# Questions at a Histidine-Rich Groove: Designing a Binder for a DinB Family Protein

What does a small helical protein need in order to hold on to a surface that is greasy, aromatic and charged all at once? The target here is a DinB family protein from the Asgard group. Its site combines helices rich in histidine, with tryptophan, methionine and leucine among them, and two loops that present phenylalanines beside exposed backbone, acids and bases. A binder has to cover the apolar parts, satisfy the polar backbone and place each charge near a suitable partner.

Every structure and every effect on binding described here is computed, read from a structure prediction model's scoring of the interface, and none is measured.

Target sequence: MEQKLTPEQHLESTRKITELLLSLDESFELPNGWKLKELLLHLWSWDDQMIKGCEAKLAGECEDFKFDHQTKEITYEVWNDMILSDKKDLPFNEIKELFTKTRKKAIKIFEKVISQPETITDEKSFFRNETVVTLWMHDKHHLEQAGLKIDF

The binder is a 67-residue minibinder made of short helices. Helix 2 lies mostly along the target's loops, while helix 3 runs between the loop around Phe126 and the histidine-bearing helices.

Starting binder sequence: SEKAEKLRELFEEFLKTGDPQQLMRKAHDLGLSSEIMDSIRKAIMKDMHLGKEEFRKAAEKIIEALQ

Computed backbone of the complex, before any changes:
């Protein structure tokens, strides 16, 4: 169920949940067998895709934007598995750094997206501020499956 | 309703193409409310991050809202 938060409140929740994620121990585990490493890779991959889509939107080029799965002609589920398999040998600290750098960039891009009026009024676009700023709720979903209580 | 049936067809097409922008353009052409359009965007996010079963659940709720 969607909460009625302002875009700025969504960004603040994004910062808070990022702090929470980075505070977890490397041994943290989800019910699906993922450890924190897999979770951070998964979240990184979608931060990366949303950054690229938002960059295309800000440049006026999002009509031609294609997510990686579209270019590869595969499903989101297959793409998710490919990301984990592709980076399975990276050390945890490298993945944590990759996630952290990319999440910082995502927050800056989301700030730009919500400040531009056309992103609010563009009914034909997937890349609208009410959508892109809610990405942290994906993080929340995974953490709640592990039994964490997310109240912000 | 006619809009609900057309939207159902668009959702099935989206599951084949994985193309969020195409779904949004075609849904806009149906004249759906801003609230429904936002719900569609949120359903797409569920497909991308959580998979097609969560998408189907969200899509069913959107269809019910049109009926």
């Amino acid at each position: 169920m969607e909460q009625k938060l302002t875009p700025e409140q969504h960004l603040e929740s994004t910062r808070k949940i990022t702090e929470l994620l980075l505070s977890l121990d490397e041994s943290f585990e989800l019910p699906n067998g993922w450890k924190l490493k897999e979770l951070l890779l998964h979240l990184w991959s979608w931060d990366d895709q949303m950054i690229k889509g938002c960059e295309a939107k800000l440049a006026g080029e999002c009509e031609d934007f294609k997510f990686d799965h579209q270019t590869k002609e595969i499903t989101y589920e297959v793409w998710n598995d490919m990301i984990l398999s592709d980076k399975k040998d990276l050390p945890f600290n490298e993945i944590k750094e990759l996630f952290t750098k990319t999440r910082k960039k995502a927050i800056k891009i989301f700030e730009k997206v919500i400040s531009q009026p056309e992103t609010i009024t563009d009914e034909k676009s997937f890349f609208r501020n009410e959508t892109v700023v809610t990405l942290w709720m994906h993080d929340k979903h995974h953490l709640e499956q592990a039994g964490l209580k997310i109240d912000f | 309703s006619e809009k609900a049936e057309k939207l159902r067809e668009l959702f099935e097409e989206f599951l084949k193409t994985g193309d969020p922008q195409q779904l949004m353009r075609k849904a806009h052409d149906l004249g759906l409310s801003s609230e429904i359009m936002d719900s569609i965007r949120k359903a797409i996010m569920k497909d991308m991050h959580l998979g097609k079963e969560e998408f189907r659940k969200a899509a069913e709720k959107i269809i019910e809202a049109l009926q």

Each design below alters the running best, which changes only when a design is predicted to improve on it.

## Helix 3: positions 37, 41 and 47

Does Met37→Ala compromise recognition of the target?

Prediction: Yes, recognition is severely compromised, and the starting design stays the running best. Binder Met37 makes only a loose contact with target Glu123, and with Ala37 the model no longer settles on a reliable placement. So small a contact does not explain so large a loss. Perhaps the bulk of Met37 matters more to the binder's own packing than to the target.

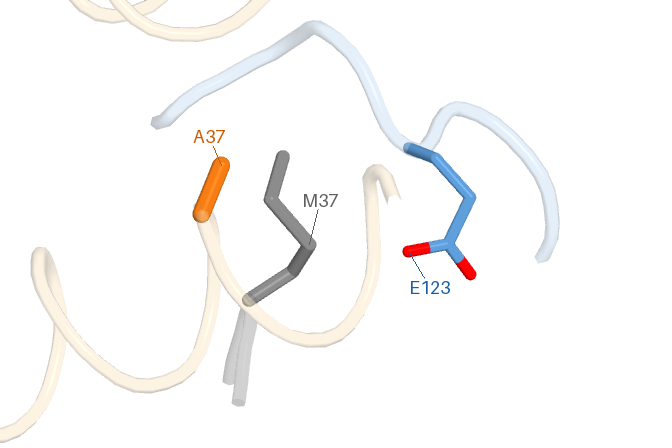
Binder Met37→Ala near target Glu123, with the variant laid onto the earlier design's pose; the old side chain is gray, the new one orange and the target's residues blue. The close-ups each come from a single predicted structure, whose polar contacts are dashed; the text follows the consensus of the predictions, so the two can differ.

Does Arg41→Glu weaken or strengthen binding to the target?

Prediction: Weakens, so the running best is unchanged. The side chain of binder Arg41 hydrogen-bonds to the backbone of target Glu123 and Ser125 and rests against Phe126, Arg128 and Thr131. Glu41 gains a salt bridge with target Arg128 and a hydrogen bond to Thr131, but gives up both backbone hydrogen bonds and the contact with Phe126. The likely reason is that one new charge pair does not repay those losses, even though it removes the like-charge proximity of Arg41 and Arg128.

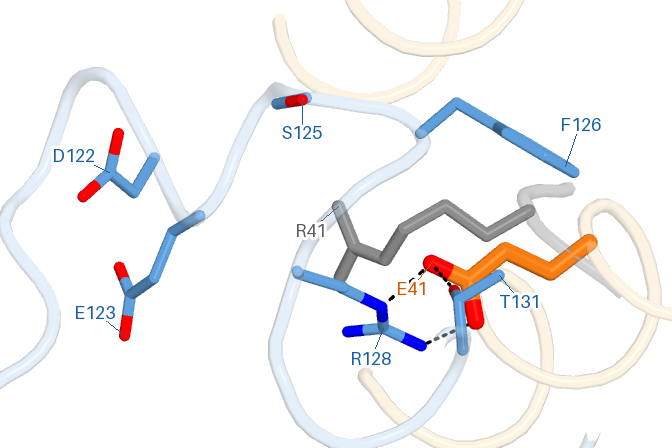
Binder Arg41→Glu with target residues Asp122, Glu123, Ser125, Phe126, Arg128 and Thr131.

Does Asp47→Leu do anything to binding at all?

Prediction: Yes, it strengthens it, and Leu47 joins the running best. Both the old and the new side chain sit against target Tyr76, so the partner stays the same while the chemistry changes. An apolar leucine probably suits an aromatic ring better than a charged aspartate does. Nearby, binder Gly18 and His49 gain backbone hydrogen bonds to target Tyr76 and His42, and Leu50 reaches His138, while Gln21 loses its hydrogen bond to the backbone of Cys62.

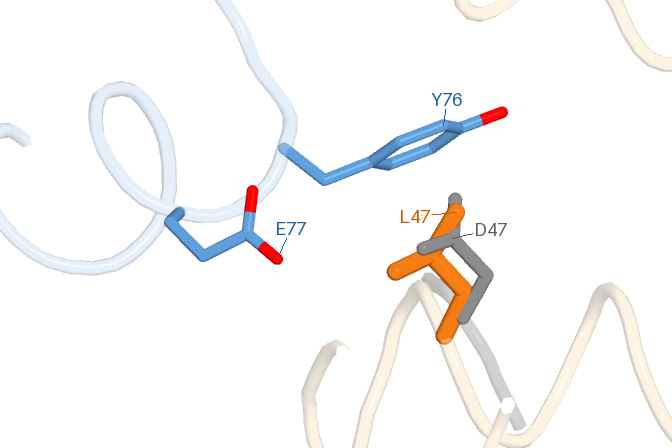
Binder Asp47→Leu with target residues Tyr76 and Glu77.

## Helix 3: positions 46, 37 and 42

In a hypothetical where the running best acquires Lys46→Arg, which direction would binding move?

Prediction: Probably nowhere; it stays flat, and Lys46 is retained. Lys46 only grazes target His138, and Arg46 only grazes His141. Binder Gln21 regains its hydrogen bond to the backbone of target Cys62, with no clear benefit. Swapping one positive side chain for another at a loosely engaged position plausibly changes little.

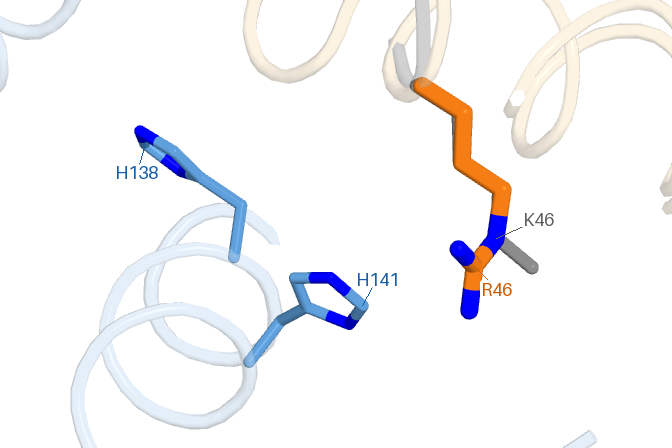
Binder Lys46→Arg with target residues His138 and His141.

Do Met37→Tyr and Lys46→Met, made together, undermine what the running best already does well against the target?

Prediction: No, the design keeps pace, though neither mutation is carried forward. Neither Tyr37 nor Met46 holds a steady contact with the target. Binder Gln21 picks up hydrogen bonds to target Ser125 and the backbone of Cys62, while His28 loses its contact with Glu123. Tyr37 is bulky, as Met37 is, which may be why this design avoids the collapse seen with alanine. Because the mutations come as a pair, small opposing effects could be hidden.

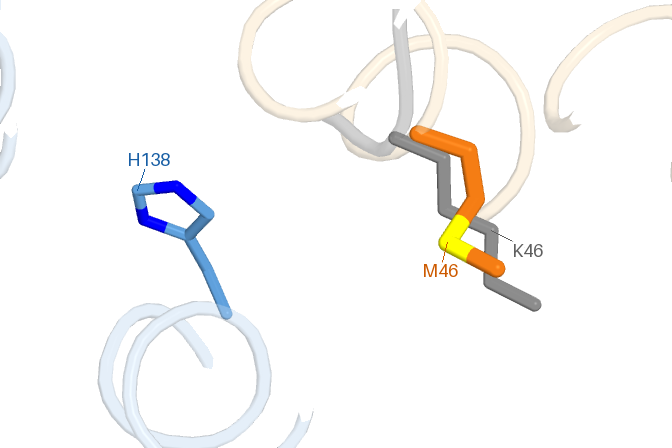
Binder Lys46→Met, one of this design's two mutations, with target residue His138.

Does Lys46→Ala compromise recognition of the target?

Prediction: No, recognition is unaffected, and the running best keeps Lys46. Like the lysine, Ala46 comes only loosely near target His138. Removing most of the side chain costs nothing noticeable, which suggests that Lys46 contributes little to the predicted interface.

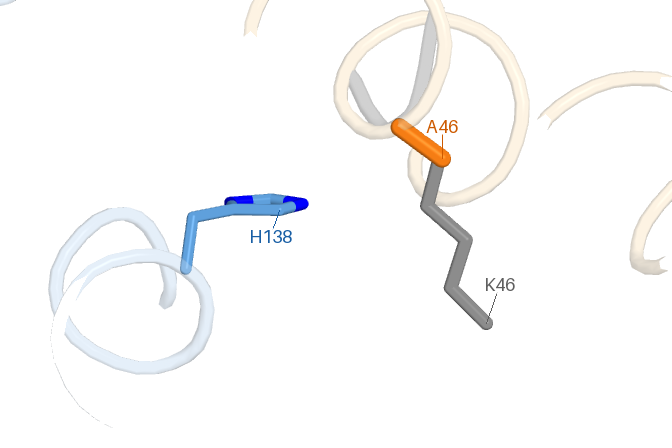
Binder Lys46→Ala with target residue His138.

Does Lys42→Gln weaken or strengthen binding to the target?

Prediction: Strengthens, and Gln42 is carried forward alongside Leu47. In the running best, Lys42 has no steady target contact. Gln42 forms a hydrogen bond with target Thr134. A neutral amide is a natural partner for a threonine hydroxyl, and this new bond is the likeliest source of the gain.

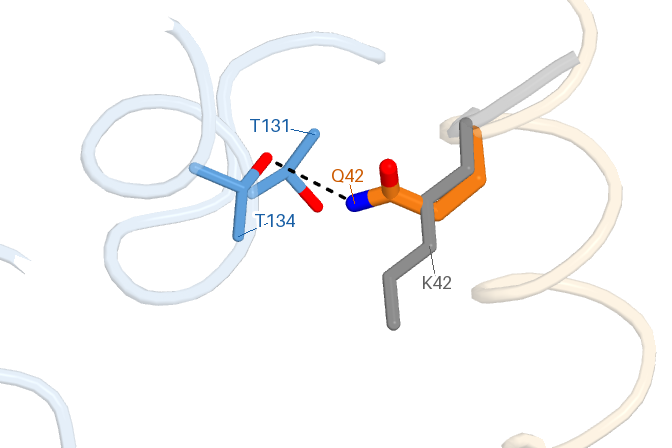
Binder Lys42→Gln with target residues Thr131 and Thr134.

## The loop, helix 2 and the facing side of helix 3

Do Asp19→Asn and Arg25→Ala, made together, do anything to binding at all?

Prediction: Yes, they weaken it, and both are dropped. Binder Asp19 forms a salt bridge with target Lys66 and sits against Gln70, whereas Asn19 only brushes Gln70. Arg25 hovers near target Glu63 and Lys124, and Ala25 stays loosely near Lys124 alone. Losing the charge pair with Lys66 is the clearest candidate cause, but the pair of mutations cannot be separated.

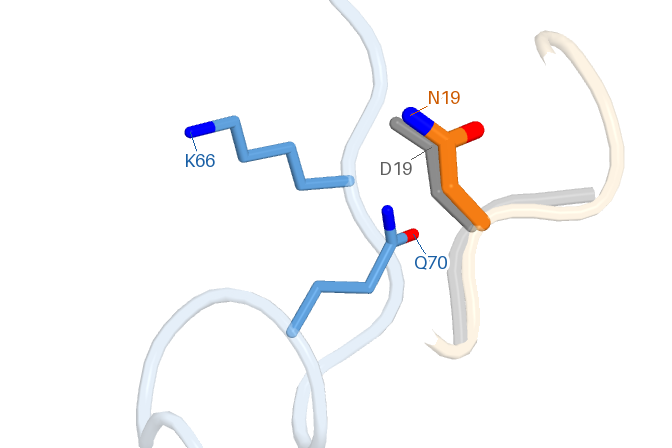
Binder Asp19→Asn, one of this design's two mutations, with target residues Lys66 and Gln70.

In a hypothetical where the running best acquires both Asp38→Tyr and Met48→Trp, which direction would binding move?

Prediction: Downward, most likely, so the running best stands. Tyr38 rests against target Glu130 but lacks the salt bridge that Asp38 makes with Arg128. Trp48 still touches target Trp46, Phe67, Tyr76 and Phe126, as Met48 does, yet residue 48 loses its backbone hydrogen bonds to Trp46 and Asn80. Binder Phe14, Gly18 and His49 lose contacts too. The larger tryptophan may disturb the fit, though the share of each mutation is unknown.

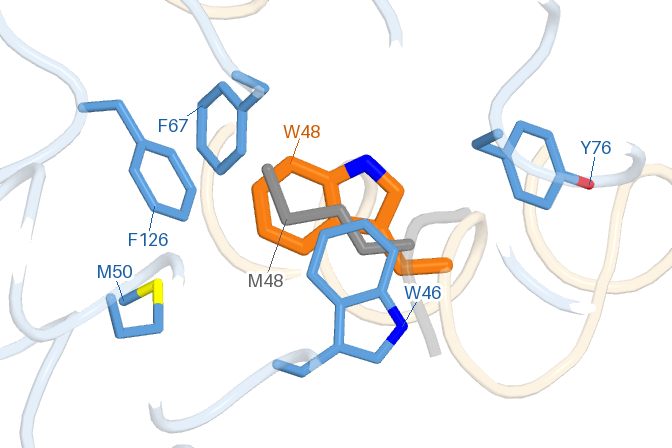
Binder Met48→Trp, one of this design's two mutations, with target residues Trp46, Met50, Phe67, Tyr76 and Phe126.

Does Gln21→Ile undermine what the running best already does well against the target?

Prediction: Yes, it undermines it, and Gln21 stays. The side chain of binder Gln21 hydrogen-bonds to target Ser125 and to the backbone of Cys62 and Phe126, and it also lies against Phe127. Ile21 replaces all of this with a contact to Phe65. Isoleucine's side chain cannot hydrogen-bond, so the polar groups it faces probably go unsatisfied.

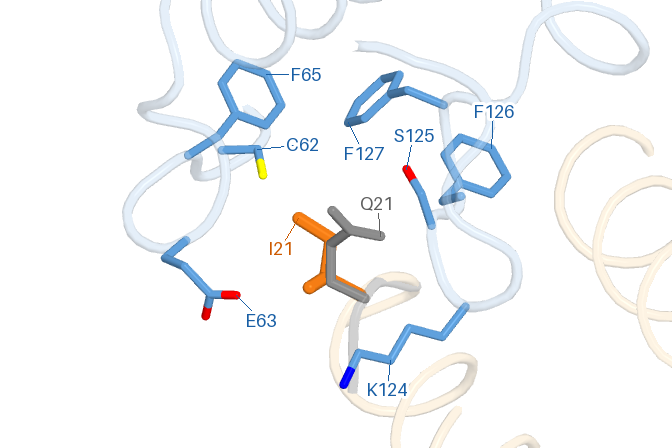
Binder Gln21→Ile with target residues Cys62, Glu63, Phe65, Lys124, Ser125, Phe126 and Phe127.

Do Arg41→Gln and Met48→Asp, made together, compromise recognition of the target?

Prediction: Yes, recognition is severely compromised, and neither mutation is kept. Gln41 hydrogen-bonds to target Thr131 and the backbone of Phe126, but loses the bonds Arg41 makes to the backbone of Glu123 and Ser125. Asp48 keeps its contact with Trp46 and a backbone hydrogen bond to Asn80, but no longer touches Phe67, Tyr76 or Phe126. A charged side chain among aromatic rings is a plausible liability, although the design does not show which mutation costs more.

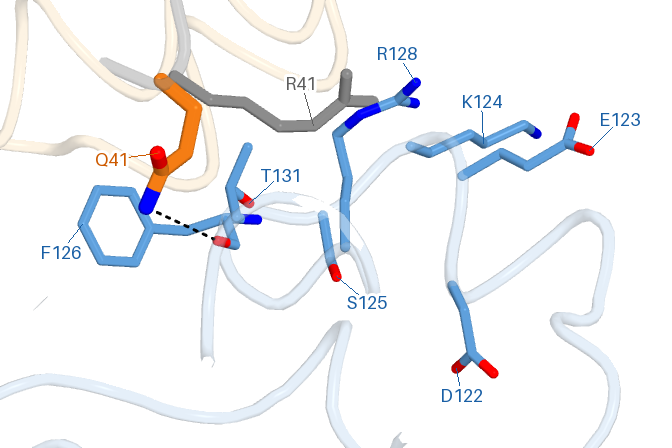
Binder Arg41→Gln, one of this design's two mutations, with target residues Asp122, Glu123, Lys124, Ser125, Phe126, Arg128 and Thr131.

Does Gln21→Asn weaken or strengthen binding to the target?

Prediction: Neither; it's steady, and Gln21 remains in the running best. Asn21 keeps the side-chain hydrogen bonds to the backbone of target Cys62 and Phe126 while giving up Ser125 and Phe127. The shorter residue carries the same amide group, and that shared chemistry probably explains why it is tolerated where isoleucine is not.

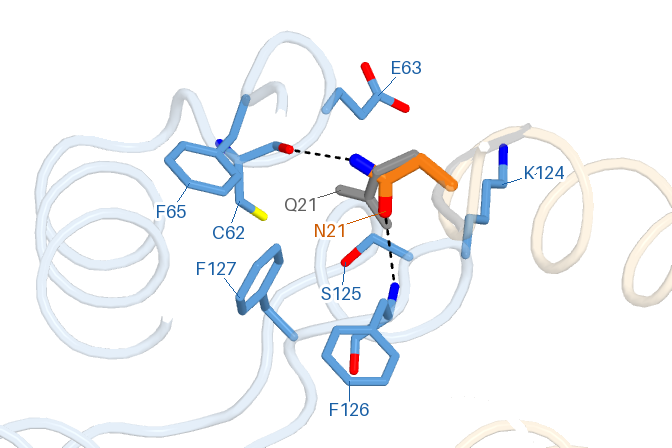
Binder Gln21→Asn with target residues Cys62, Glu63, Phe65, Lys124, Ser125, Phe126 and Phe127.

## The loop before helix 2 and its partners on helix 3

Do Gly18→Glu and Arg41→Trp, made together, do anything to binding at all?

Prediction: Yes, they weaken it, and the running best is unchanged. Glu18 keeps the backbone hydrogen bonds of Gly18 and adds contacts with target Thr75 and Tyr76. Trp41 gains Leu135 and a hydrogen bond to Thr131, but loses Arg128 and the bonds to the backbone of Glu123 and Ser125. Binder Asp19 also loses its salt bridge with Lys66. Added contact area seems not to offset the lost polar contacts, though the two mutations are not tested apart.

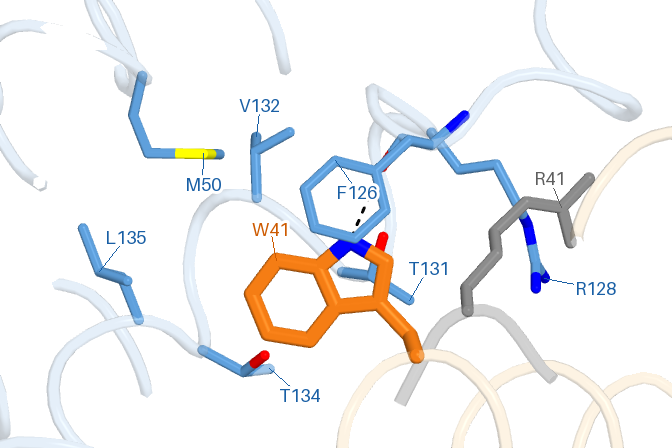
Binder Arg41→Trp, one of this design's two mutations, with target residues Met50, Phe126, Arg128, Val132, Thr131, Thr134 and Leu135.

In a hypothetical where the running best acquires both Asp19→Thr and Arg41→Gln, which direction would binding move?

Prediction: Sharply downward, most likely, and both mutations are set aside. Thr19 only skims target Gln70 and has no charge to pair with Lys66. Gln41 still reaches Phe126, Arg128 and Thr131, but not the backbone of Glu123 or Ser125. Binder Phe14 and Gly18 lose contacts with Tyr76 as well. Replacing two charged residues with neutral ones probably removes two anchors at once, and the blame cannot be divided.

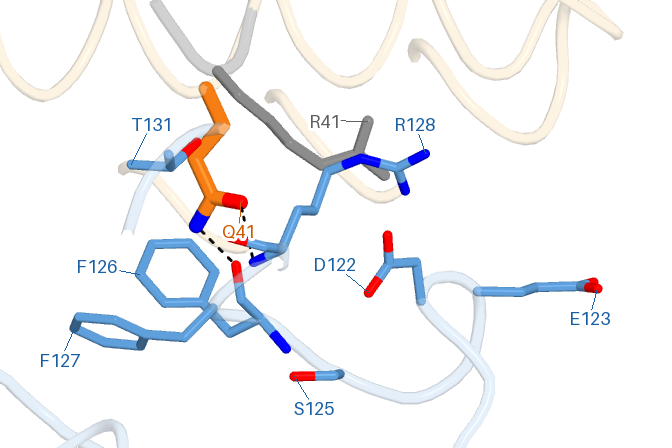
Binder Arg41→Gln, one of this design's two mutations, with target residues Asp122, Glu123, Ser125, Phe126, Phe127, Arg128 and Thr131.

Do Asp19→Glu and Lys46→His, made together, undermine what the running best already does well against the target?

Prediction: Yes, they undermine it, and neither is adopted. His46 gains a hydrogen bond and closer contact with target His138. Glu19, however, loses the salt bridge with Lys66 despite keeping the negative charge, and stays only loosely near Gln70. The extra length of glutamate may suit this spot poorly, but an effect of His46 cannot be excluded.

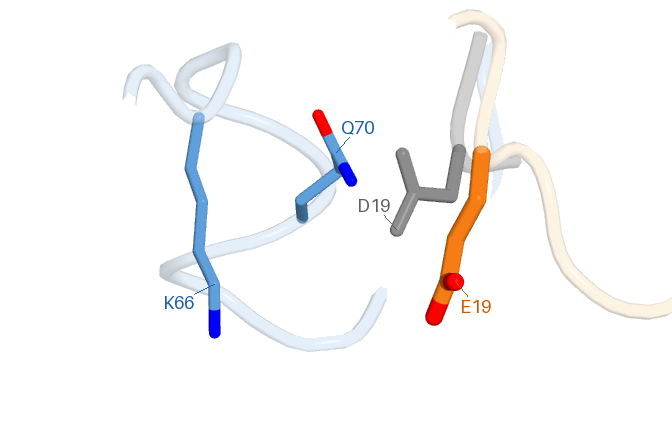
Binder Asp19→Glu, one of this design's two mutations, with target residues Lys66 and Gln70.

## The start of helix 2 and the end of helix 3

Do Pro20→Ala and Gln22→Glu, made together, compromise recognition of the target?

Prediction: No, recognition improves, and both mutations enter the running best. The contacts explain this only in part. Ala20 keeps target Phe126 but loses Phe67, and neither Gln22 nor Glu22 has a steady target contact. The one clear gain is at binder Arg25, whose side chain now hydrogen-bonds to the backbone of target Glu63. That may contribute, but the credit cannot be assigned to either mutation.

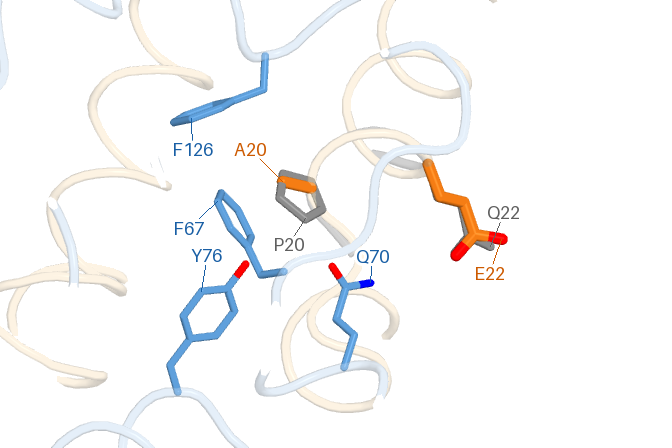
Binder Pro20→Ala and Gln22→Glu with target residues Phe67, Gln70, Tyr76 and Phe126.

Do Arg25→Asp and Leu50→Arg, made together, weaken or strengthen binding to the target?

Prediction: Weakens, and by a large margin, so neither is kept. Asp25 loses the hydrogen bond to the backbone of target Glu63 and lies only loosely near Lys124. Leu50 touches His138, His141 and His142, whereas Arg50 touches only His141. Trading an apolar side chain for a charged one beside these histidines is a plausible cost, but the two mutations are not separated.

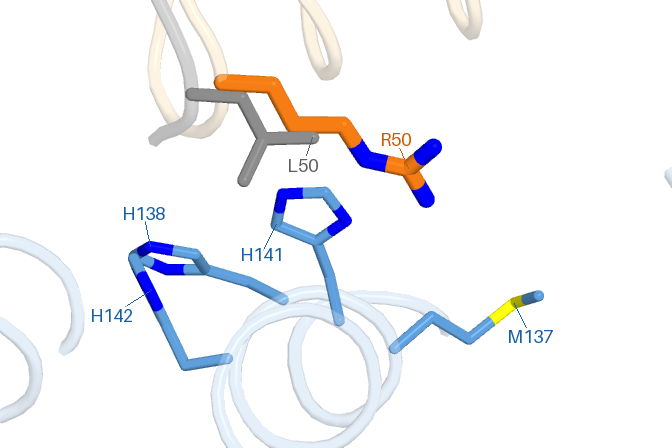
Binder Leu50→Arg, one of this design's two mutations, with target residues Met137, His138, His141 and His142.

## The whole interface

Which design stands at the end? The overall best carries Pro20→Ala, Gln22→Glu, Lys42→Gln and Asp47→Leu. It is predicted to be far better than the starting design, with a confidently modelled interface.

Final binder sequence: SEKAEKLRELFEEFLKTGDAQELMRKAHDLGLSSEIMDSIRQAIMKLMHLGKEEFRKAAEKIIEALQ

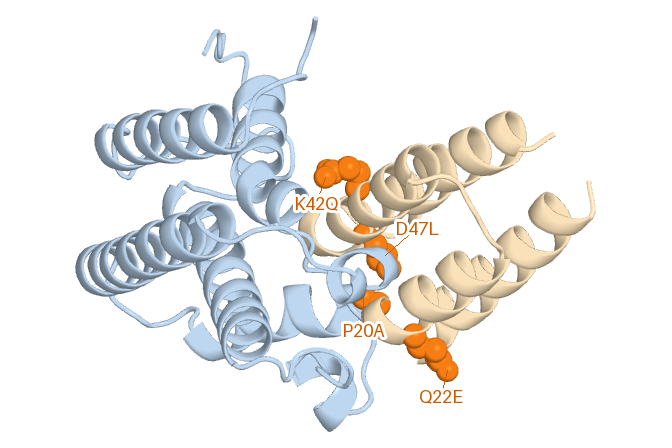
The whole final complex, with the target in pale blue, the binder in pale orange, and the side chains that differ from the start shown as orange spheres.

## What this target wants from a binder

What do the predictions favor? Along helix 3, they favor apolar side chains against the aromatic and histidine-rich surface: leucine at 47 beside target Tyr76, methionine at 48 among Trp46, Phe67, Tyr76 and Phe126, and leucine at 50 beside the histidines. Only the change at 47 is tested alone; the evidence at 48 and 50 comes from paired mutations.

Where the target offers polar groups, the predictions favor side chains that can hydrogen-bond. Arginine at 41 reaches the backbone of target Glu123 and Ser125, and every design that replaces it is predicted to be worse, although only glutamate is tried there alone. At 21 an amide matters more than its exact length, since asparagine holds steady and isoleucine does not. Glutamine at 42 gains target Thr134.

Aspartate at 19 pairs with target Lys66, and all three designs that replace it lose ground, each with a second mutation present. Position 46 tolerates arginine or alanine, so it offers room for other needs. Position 37 shows that a weak target contact does not make a residue expendable.

The predictions advise against placing a charge where the surface is apolar, giving up hydrogen bonds to the loop backbone for extra bulk, or assuming that more contacts mean better predicted binding.